Reading a minibinder interface against dUTPase

One lysine stood out on this dUTPase, the enzyme that hydrolyzes dUTP, here from the Terrabacteria group. It sat on a target strand and drew hydrogen bonds from both a helix and a strand of a 92-residue minibinder. Every structure and every effect on binding described here was computed, not measured.

The target sequence: MSDDKIVLDELFPLQSGLDEEIASLHHVNYESTHEKRVLALLVELGEFANETRCFKFWSNKGPSPKEVILDEFADALHFFLSLGLELGVSRYSHKFNVTSKDLTTSILNVYELVSKLHDEFDAESYCKAFSAFLNIIPLFDYSSSDVINAYKKKMEVNHNRQKNNY

The starting binder: GLSEEAVEVLEEYRAEIEEAKEEGLSSHFLRVLEEEYTEGDEEAIEALVDADFNLSVFVIRNEDDEPEVEVFVPRDLFDDAIDAIDELLAAA

The two are predicted to dock like this:
Amino acid sequence: MSDDKIVLDELFPLQSGLDEEIASLHHVNYESTHEKRVLALLVELGEFANETRCFKFWSNKGPSPKEVILDEFADALHFFLSLGLELGVSRYSHKFNVTSKDLTTSILNVYELVSKLHDEFDAESYCKAFSAFLNIIPLFDYSSSDVINAYKKKMEVNHNRQKNNY
Amino acid sequence: GLSEEAVEVLEEYRAEIEEAKEEGLSSHFLRVLEEEYTEGDEEAIEALVDADFNLSVFVIRNEDDEPEVEVFVPRDLFDDAIDAIDELLAAA
């Protein structure tokens, strides 16, 4: 049986803790970092796309190992959760709806929706962008737990960076 | 079967989505304050989650800083959501 949804509720307190630590250490808040976090999300989506190699029509080289691709996906998830917290989101679950099996098309759609969040940021625009991003998960045979565990592994690295004055 | 409370909640959701469709809205949010959230609300939402369509359920603080449970229904799923609710009500 394939996963048909993902429940992200447990990740919001983890993300909130990191965001609060960063805010205290660097004297920032969600308002002052909003556009930078949107740009960072776009960068992480690009790193994810790079590891899939889906757009490299000139190459016969296949995608990177599953773990590497998942690691970049989790980096993007980190920023989605941070943006959700800015809106006051504290729990989130999503039932997958795969409308396209073409990864290039799917990533381009996420890019379009995320890029608008710098200027049009509300529950509707956020949910559309996040849903499109989460709908990529079934394309990779990842389980919901794979994604959640990858996020938690990244969270540990991020906390260590803050403690070591990264 | 669904409880009578869940049936009433689903009937309200159906009316809200139908109205959003008639108004030509790009999406609709089904909203319940967390402090007013009942087992009937939960049962109704879980039934919709089991439907085969793109459903995001989340908790967000409203303008009064009160947490609300919200269900996001985009326009392209209005008809599917209405059909799913009708099937659930017919089986109730």

That lysine was the target's Lys95. The binder's second strand paired with the target backbone from Gly88 to Lys95, while binder Ser26, Ser27, Phe29 and Phe72 faced a target helix bearing Ala123, Glu124, Cys127 and Lys128. Each step was compared with the best design up to that point, the parent sequence.

1. F53P greatly improved predicted binding. In the loop leading into the binder's second strand, phenylalanine had only grazed target Lys95, whereas proline rested against target Asn97. Next door, binder Asn54 gained a hydrogen bond to target Asn135, so the replacement may have seated the entrance to the strand better. It was carried forward.

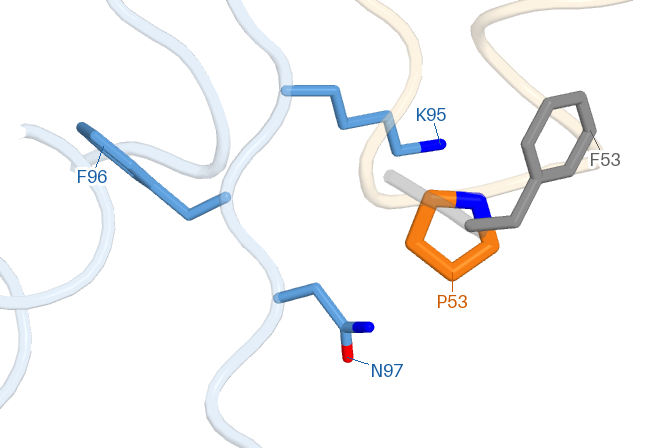
F53P, with the old side chain in gray, the new one in orange, and target Lys95, Phe96 and Asn97 in blue. In every panel, a dashed line is a polar contact in that particular model; the text goes by what most predictions agree on, which may be fewer bonds.

2. I60M underperformed in silico and was not kept. On the second strand, isoleucine had nestled against target Leu87, Gly88 and Val89. Methionine reached target Ala123 but gave up Gly88. A compact, branched side chain probably suited this spot better than a long, flexible one.

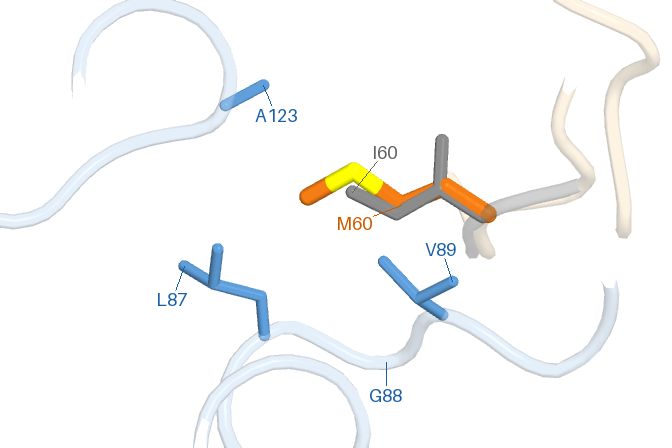
I60M beside target Leu87, Gly88, Val89 and Ala123.

3. F29K+F58I was predicted to impair binding severely. Binder Phe29, on the first strand, had lain against target Ala123 and Glu124, and Phe58, on the second, against target Val89, Tyr92 and Cys127. The variant could not be placed reliably on the target. Losing both rings plausibly removed much of the nonpolar packing, but their shares could not be separated.

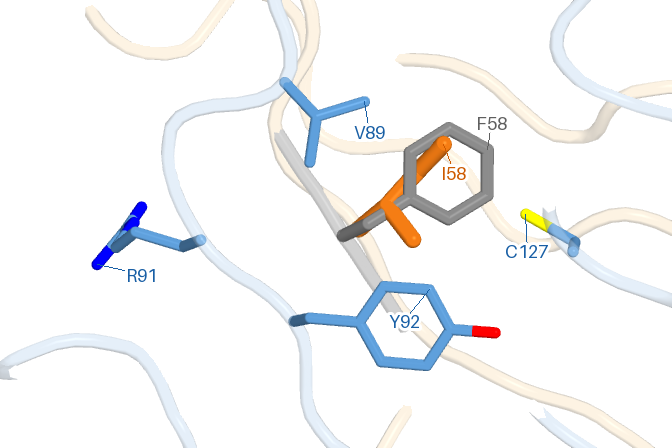
F58I with target Val89, Arg91, Tyr92 and Cys127.

4. With S26E, predicted binding was reduced. The binder's loop serine had hydrogen-bonded to target Glu124, which the new glutamate hardly reached. Exchanging a hydroxyl donor for a negative charge beside another carboxylate was the likely cost, and serine stayed.

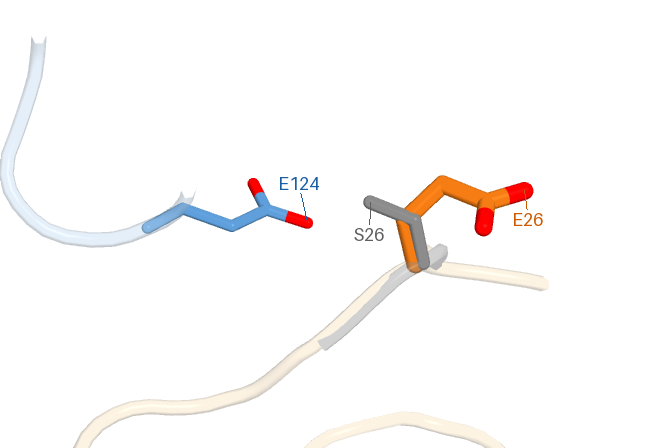
S26E next to target Glu124.

5. D50P was computed to be strongly unfavorable. Asp50, in the binder's second helix, had hydrogen-bonded through its backbone to target Lys95, and the variant yielded no trustworthy bound arrangement. Proline lacks an amide hydrogen and restricts the backbone, so it may have distorted this part of the helix.

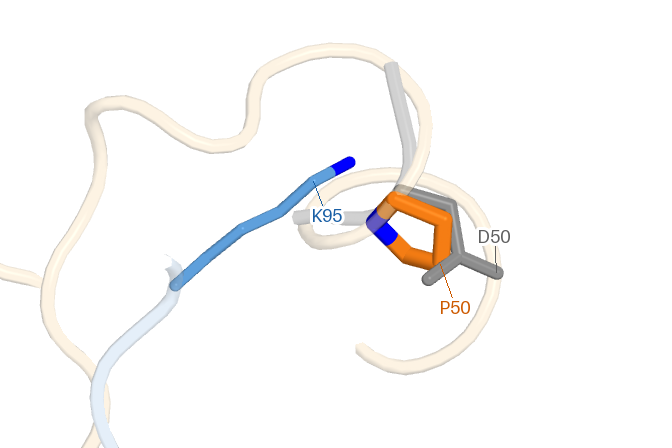
D50P near target Lys95, with the variant laid onto the earlier design's pose.

6. N54S+F58D underperformed badly in silico. Binder Asn54 had engaged target Lys95, Asn97 and Asn135, and Phe58 had covered target Val89, Tyr92 and Cys127. The new complex was too uncertain to interpret. A carboxylate on that largely nonpolar patch was a plausible cause, although both second-strand positions changed at once.

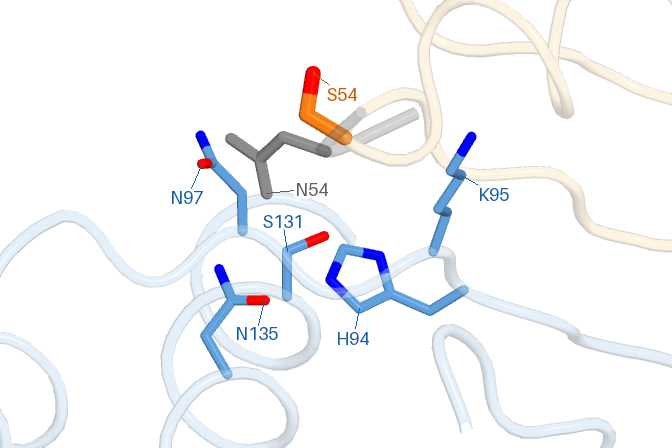
N54S, superimposed on the earlier design's pose, with target His94, Lys95, Asn97 and Asn135.

7. P53Q+N54D improved predicted binding by a wide margin, and the pair entered the parent sequence. Where proline had touched target Asn97, Gln53 lay against target Val98 and hydrogen-bonded to its backbone. Asp54 preserved the asparagine's contacts and added a hydrogen bond to target His94. The backbones of binder Asp52 and Val57 also gained bonds, to target Lys95 and Ser93 respectively. The richer polar network may have explained the gain, but this step alone could credit neither replacement.

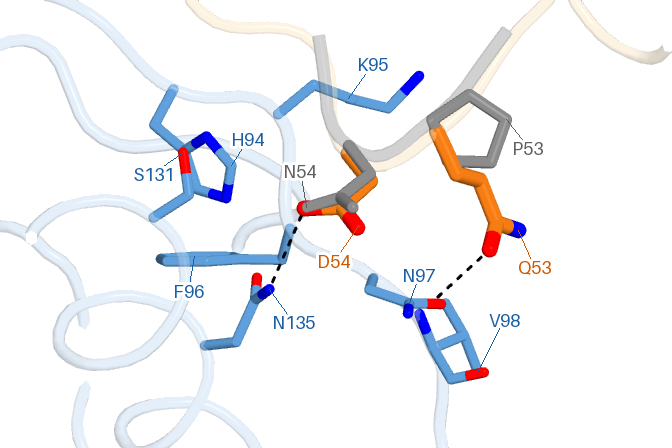
P53Q+N54D among target His94, Lys95, Asn97, Val98 and Asn135.

8. Q53P sharply reduced predicted binding. The restored proline merely brushed target Lys95, Phe96 and Asn97; the contacts with target Val98 disappeared, as did binder Asp52's bond to Lys95. Because Asp54 remained in the binder, this step isolated glutamine as the better residue in that setting, perhaps because it left the loop freer to meet the target.

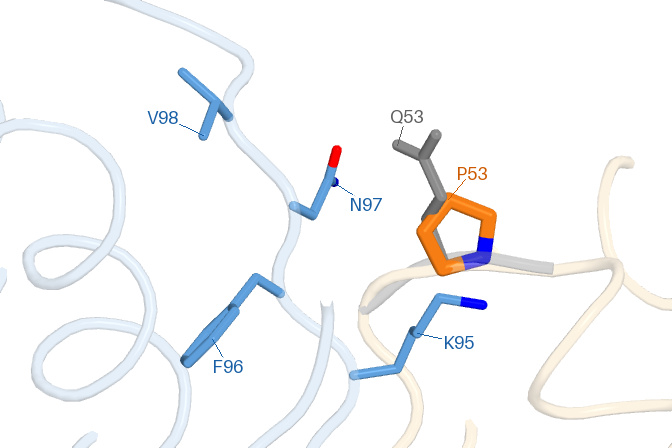
Q53P alongside target Lys95, Phe96, Asn97 and Val98.

9. V57A was predicted to impair binding heavily. Alanine maintained the backbone pairing with target Ser93 but lost a further hydrogen bond to it. Binder Val49 stopped packing against target Lys95 and Gln53 left target Val98, and a new salt bridge from binder Asp50 to target Lys5 did not compensate. Valine's branched side chain favors strands and may have kept this region in shape.

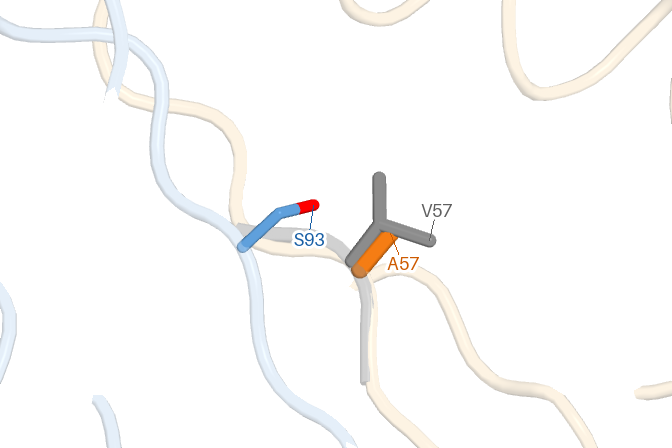
V57A opposite target Ser93.

10. D50E+F72L was computed to be highly unfavorable. Glu50 kept the backbone bond to target Lys95 and added a salt bridge with it, but approached the like charge of target Asp4. On the third strand, Leu72 still met target Glu124 and Cys127 but lost the phenylalanine's reach to Lys128. Binder Ser26, Ser27 and Gln53 shed contacts too. Repulsion, poorer packing or both could have been responsible.

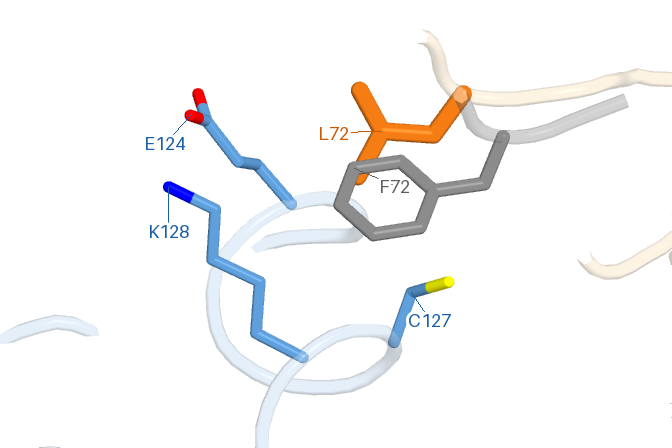
F72L facing target Glu124, Cys127 and Lys128.

11. With F29M+V57N, predicted binding was greatly reduced. Binder Phe29 had covered target Ala123 and Glu124, and Val57 had paired with target Ser93; no dependable pose emerged to show what replaced those contacts. Methionine lacks the flat ring and asparagine is a poor strand former, so either might have done the damage.

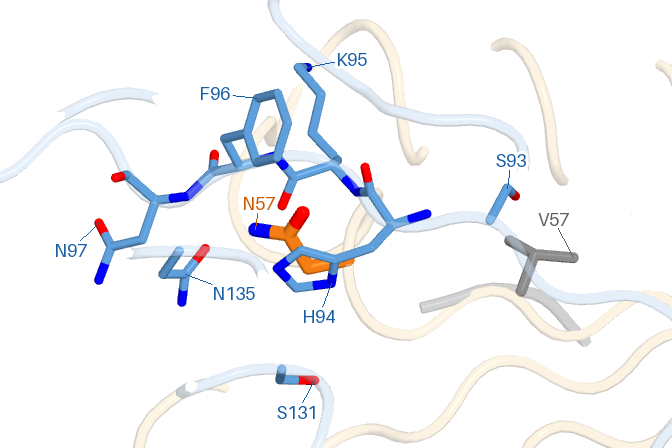
V57N, overlaid on the earlier design's pose, with target residues including Ser93, His94 and Lys95.

12. Q53Y underperformed the parent sequence in silico. Tyrosine made only glancing contact with target Lys95 and Phe96, in place of glutamine's hold on target Val98, and binder Val57 lost a hydrogen bond to target Ser93. Like the original phenylalanine, this ring apparently found little to lie against.

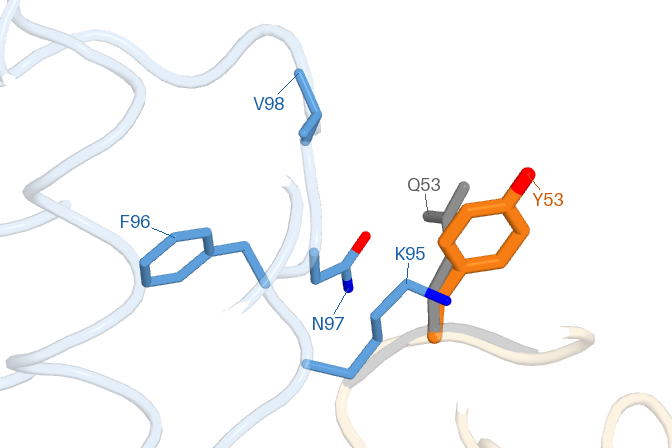
Q53Y near target Lys95, Phe96, Asn97 and Val98.

13. S27N+F72M was predicted to impair binding substantially. On the first strand, Asn27 reproduced the serine's contacts with target Glu124. Met72, however, touched only target Cys127, where phenylalanine had also spanned Glu124 and Lys128. Binder Phe58 picked up target Ala123, but Ser26 lost its bond to target Glu124 and Gln53 parted from target Val98. The contacts pointed toward the missing ring without isolating it.

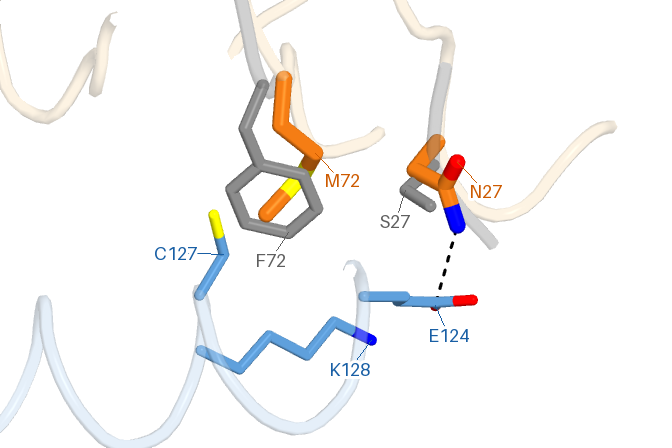
S27N+F72M with target Glu124, Cys127 and Lys128.

14. I60Q+F72L fell far short of the parent sequence in silico. Gln60 hydrogen-bonded to the backbone of target Leu87 but retained only Val89 of the isoleucine's packing partners, and Leu72 again missed target Lys128. Binder Phe58 and Pro74 gained packing, while Asp52 and Gln53 lost their hydrogen bonds to the target. A new polar bond seemingly could not repay the thinner hydrophobic cover at the replaced positions.

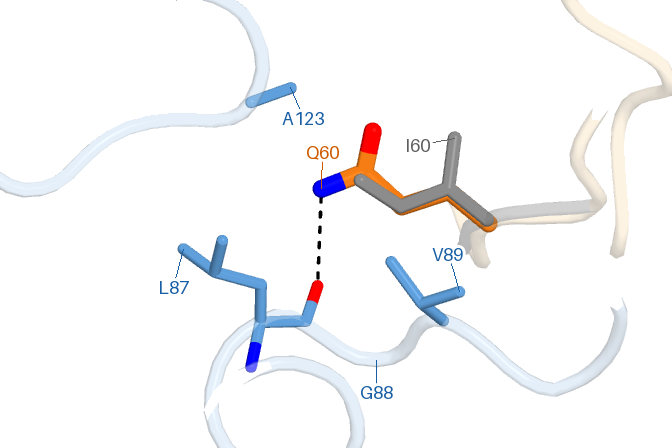
I60Q beside target Leu87, Gly88, Val89 and Ala123.

15. F29Q reduced predicted binding drastically. Without the ring over target Ala123 and Glu124, the binder again had no credible placement. This time the replacement came alone, so Phe29 mattered in its own right. Its broad nonpolar face probably braced the first strand against the target helix, a reading consistent with the earlier lysine and methionine variants.

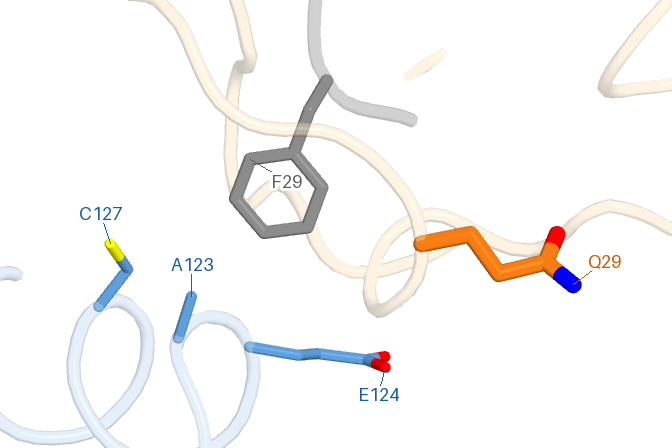
F29Q, laid onto the earlier design's pose, with target Ala123, Glu124 and Cys127.

16. F58S was computed to be very unfavorable. Serine still touched target Tyr92 but no longer Val89 or Cys127. Binder Gln53 also lost target Val98, and Val57 lost a bond to target Ser93. The large ring had evidently bridged the target's strand and helix, a gap that serine, and perhaps isoleucine and aspartate before it, could not fill.

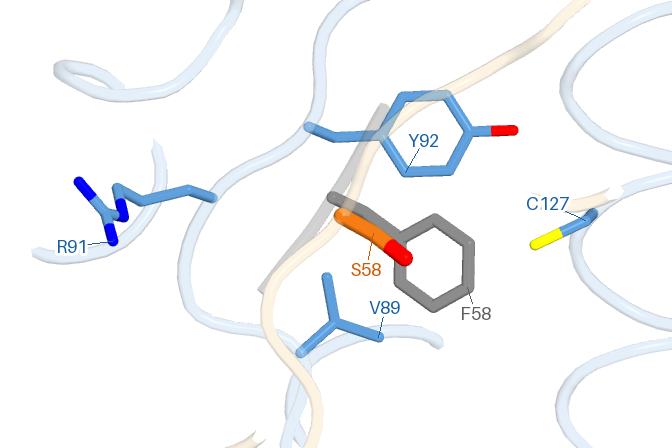
F58S among target Val89, Arg91, Tyr92 and Cys127.

17. D50P, now in the parent sequence carrying Gln53 and Asp54, was again predicted to impair binding severely. Pro50 retained the backbone bond to target Lys95, and binder Phe58 gained target Ala123, but neighboring binder Val49 lost both its hydrogen bond and its packing with Lys95. That supported the idea that proline disturbed the helix around it.

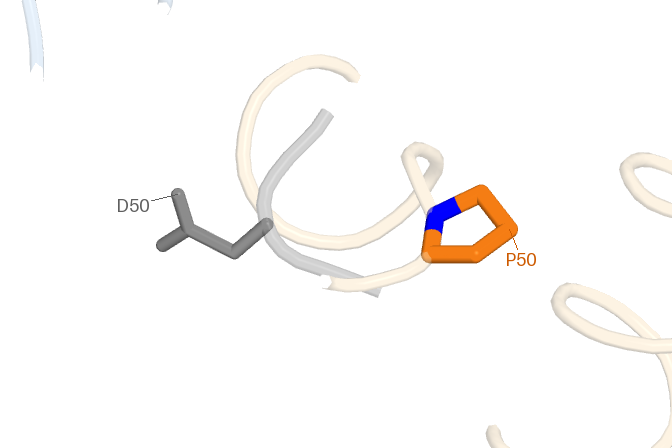
D50P, with the old binder laid onto the new pose and no target residue near enough to be drawn.

18. D54G outperformed the parent sequence in silico and was kept. Glycine surrendered the aspartate's hydrogen bonds to target His94 and Asn135 and its packing on Asn97, yet its backbone paired with target Phe96 as well as Lys95. Binder Gln53 moved from target Val98 to Asn97. Glycine's conformational freedom may have let the strand pairing extend, outweighing the lost contacts.

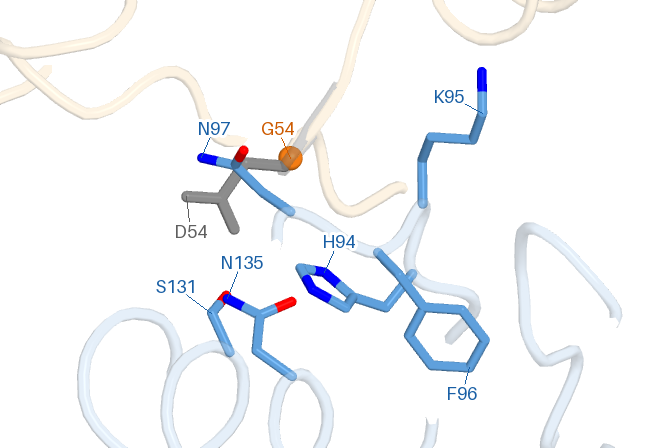
D54G with target His94, Lys95, Phe96, Asn97 and Asn135.

The best design overall came from step 18. It differed from the start by F53Q+N54G, its predicted binding was greatly improved, and its interface was modelled with confidence.

Its sequence: GLSEEAVEVLEEYRAEIEEAKEEGLSSHFLRVLEEEYTEGDEEAIEALVDADQGLSVFVIRNEDDEPEVEVFVPRDLFDDAIDAIDELLAAA

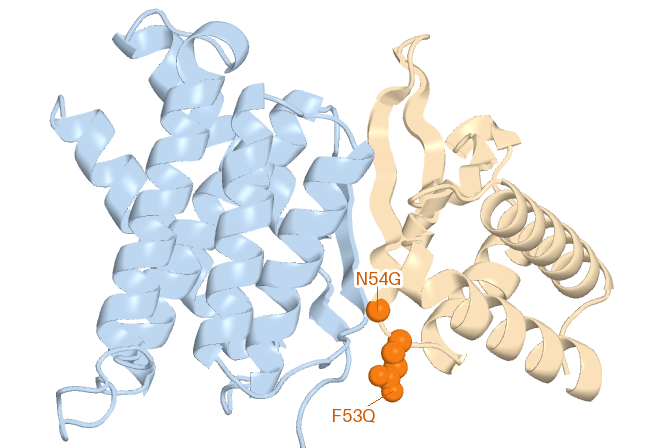
The whole final complex, with the target in pale blue, the binder in pale orange, and side chains that differ from the start as orange spheres.

So what did this target want? The predictions favored a binder strand, residues 54 to 61, paired with the target backbone from Gly88 to Phe96, with valine at 57 and branched, nonpolar isoleucine at 60. They favored phenylalanine at binder positions 29 and 58, packed against the target helix, and probably at 72, though that position never changed alone. Small hydroxyl side chains at binder 26 and 27 served target Glu124, while the backbone of binder 49, 50 and 52 gathered around target Lys95.

At the entrance to the binder strand, the predictions preferred glutamine at 53 and glycine at 54. Glutamine's bond to target Val98 was absent from the best design, so that particular contact was not required. The things to avoid were proline at binder 50, an acid at 26, alanine at 57, proline or an aromatic ring in place of Gln53, and smaller or polar substitutes for the interface phenylalanines.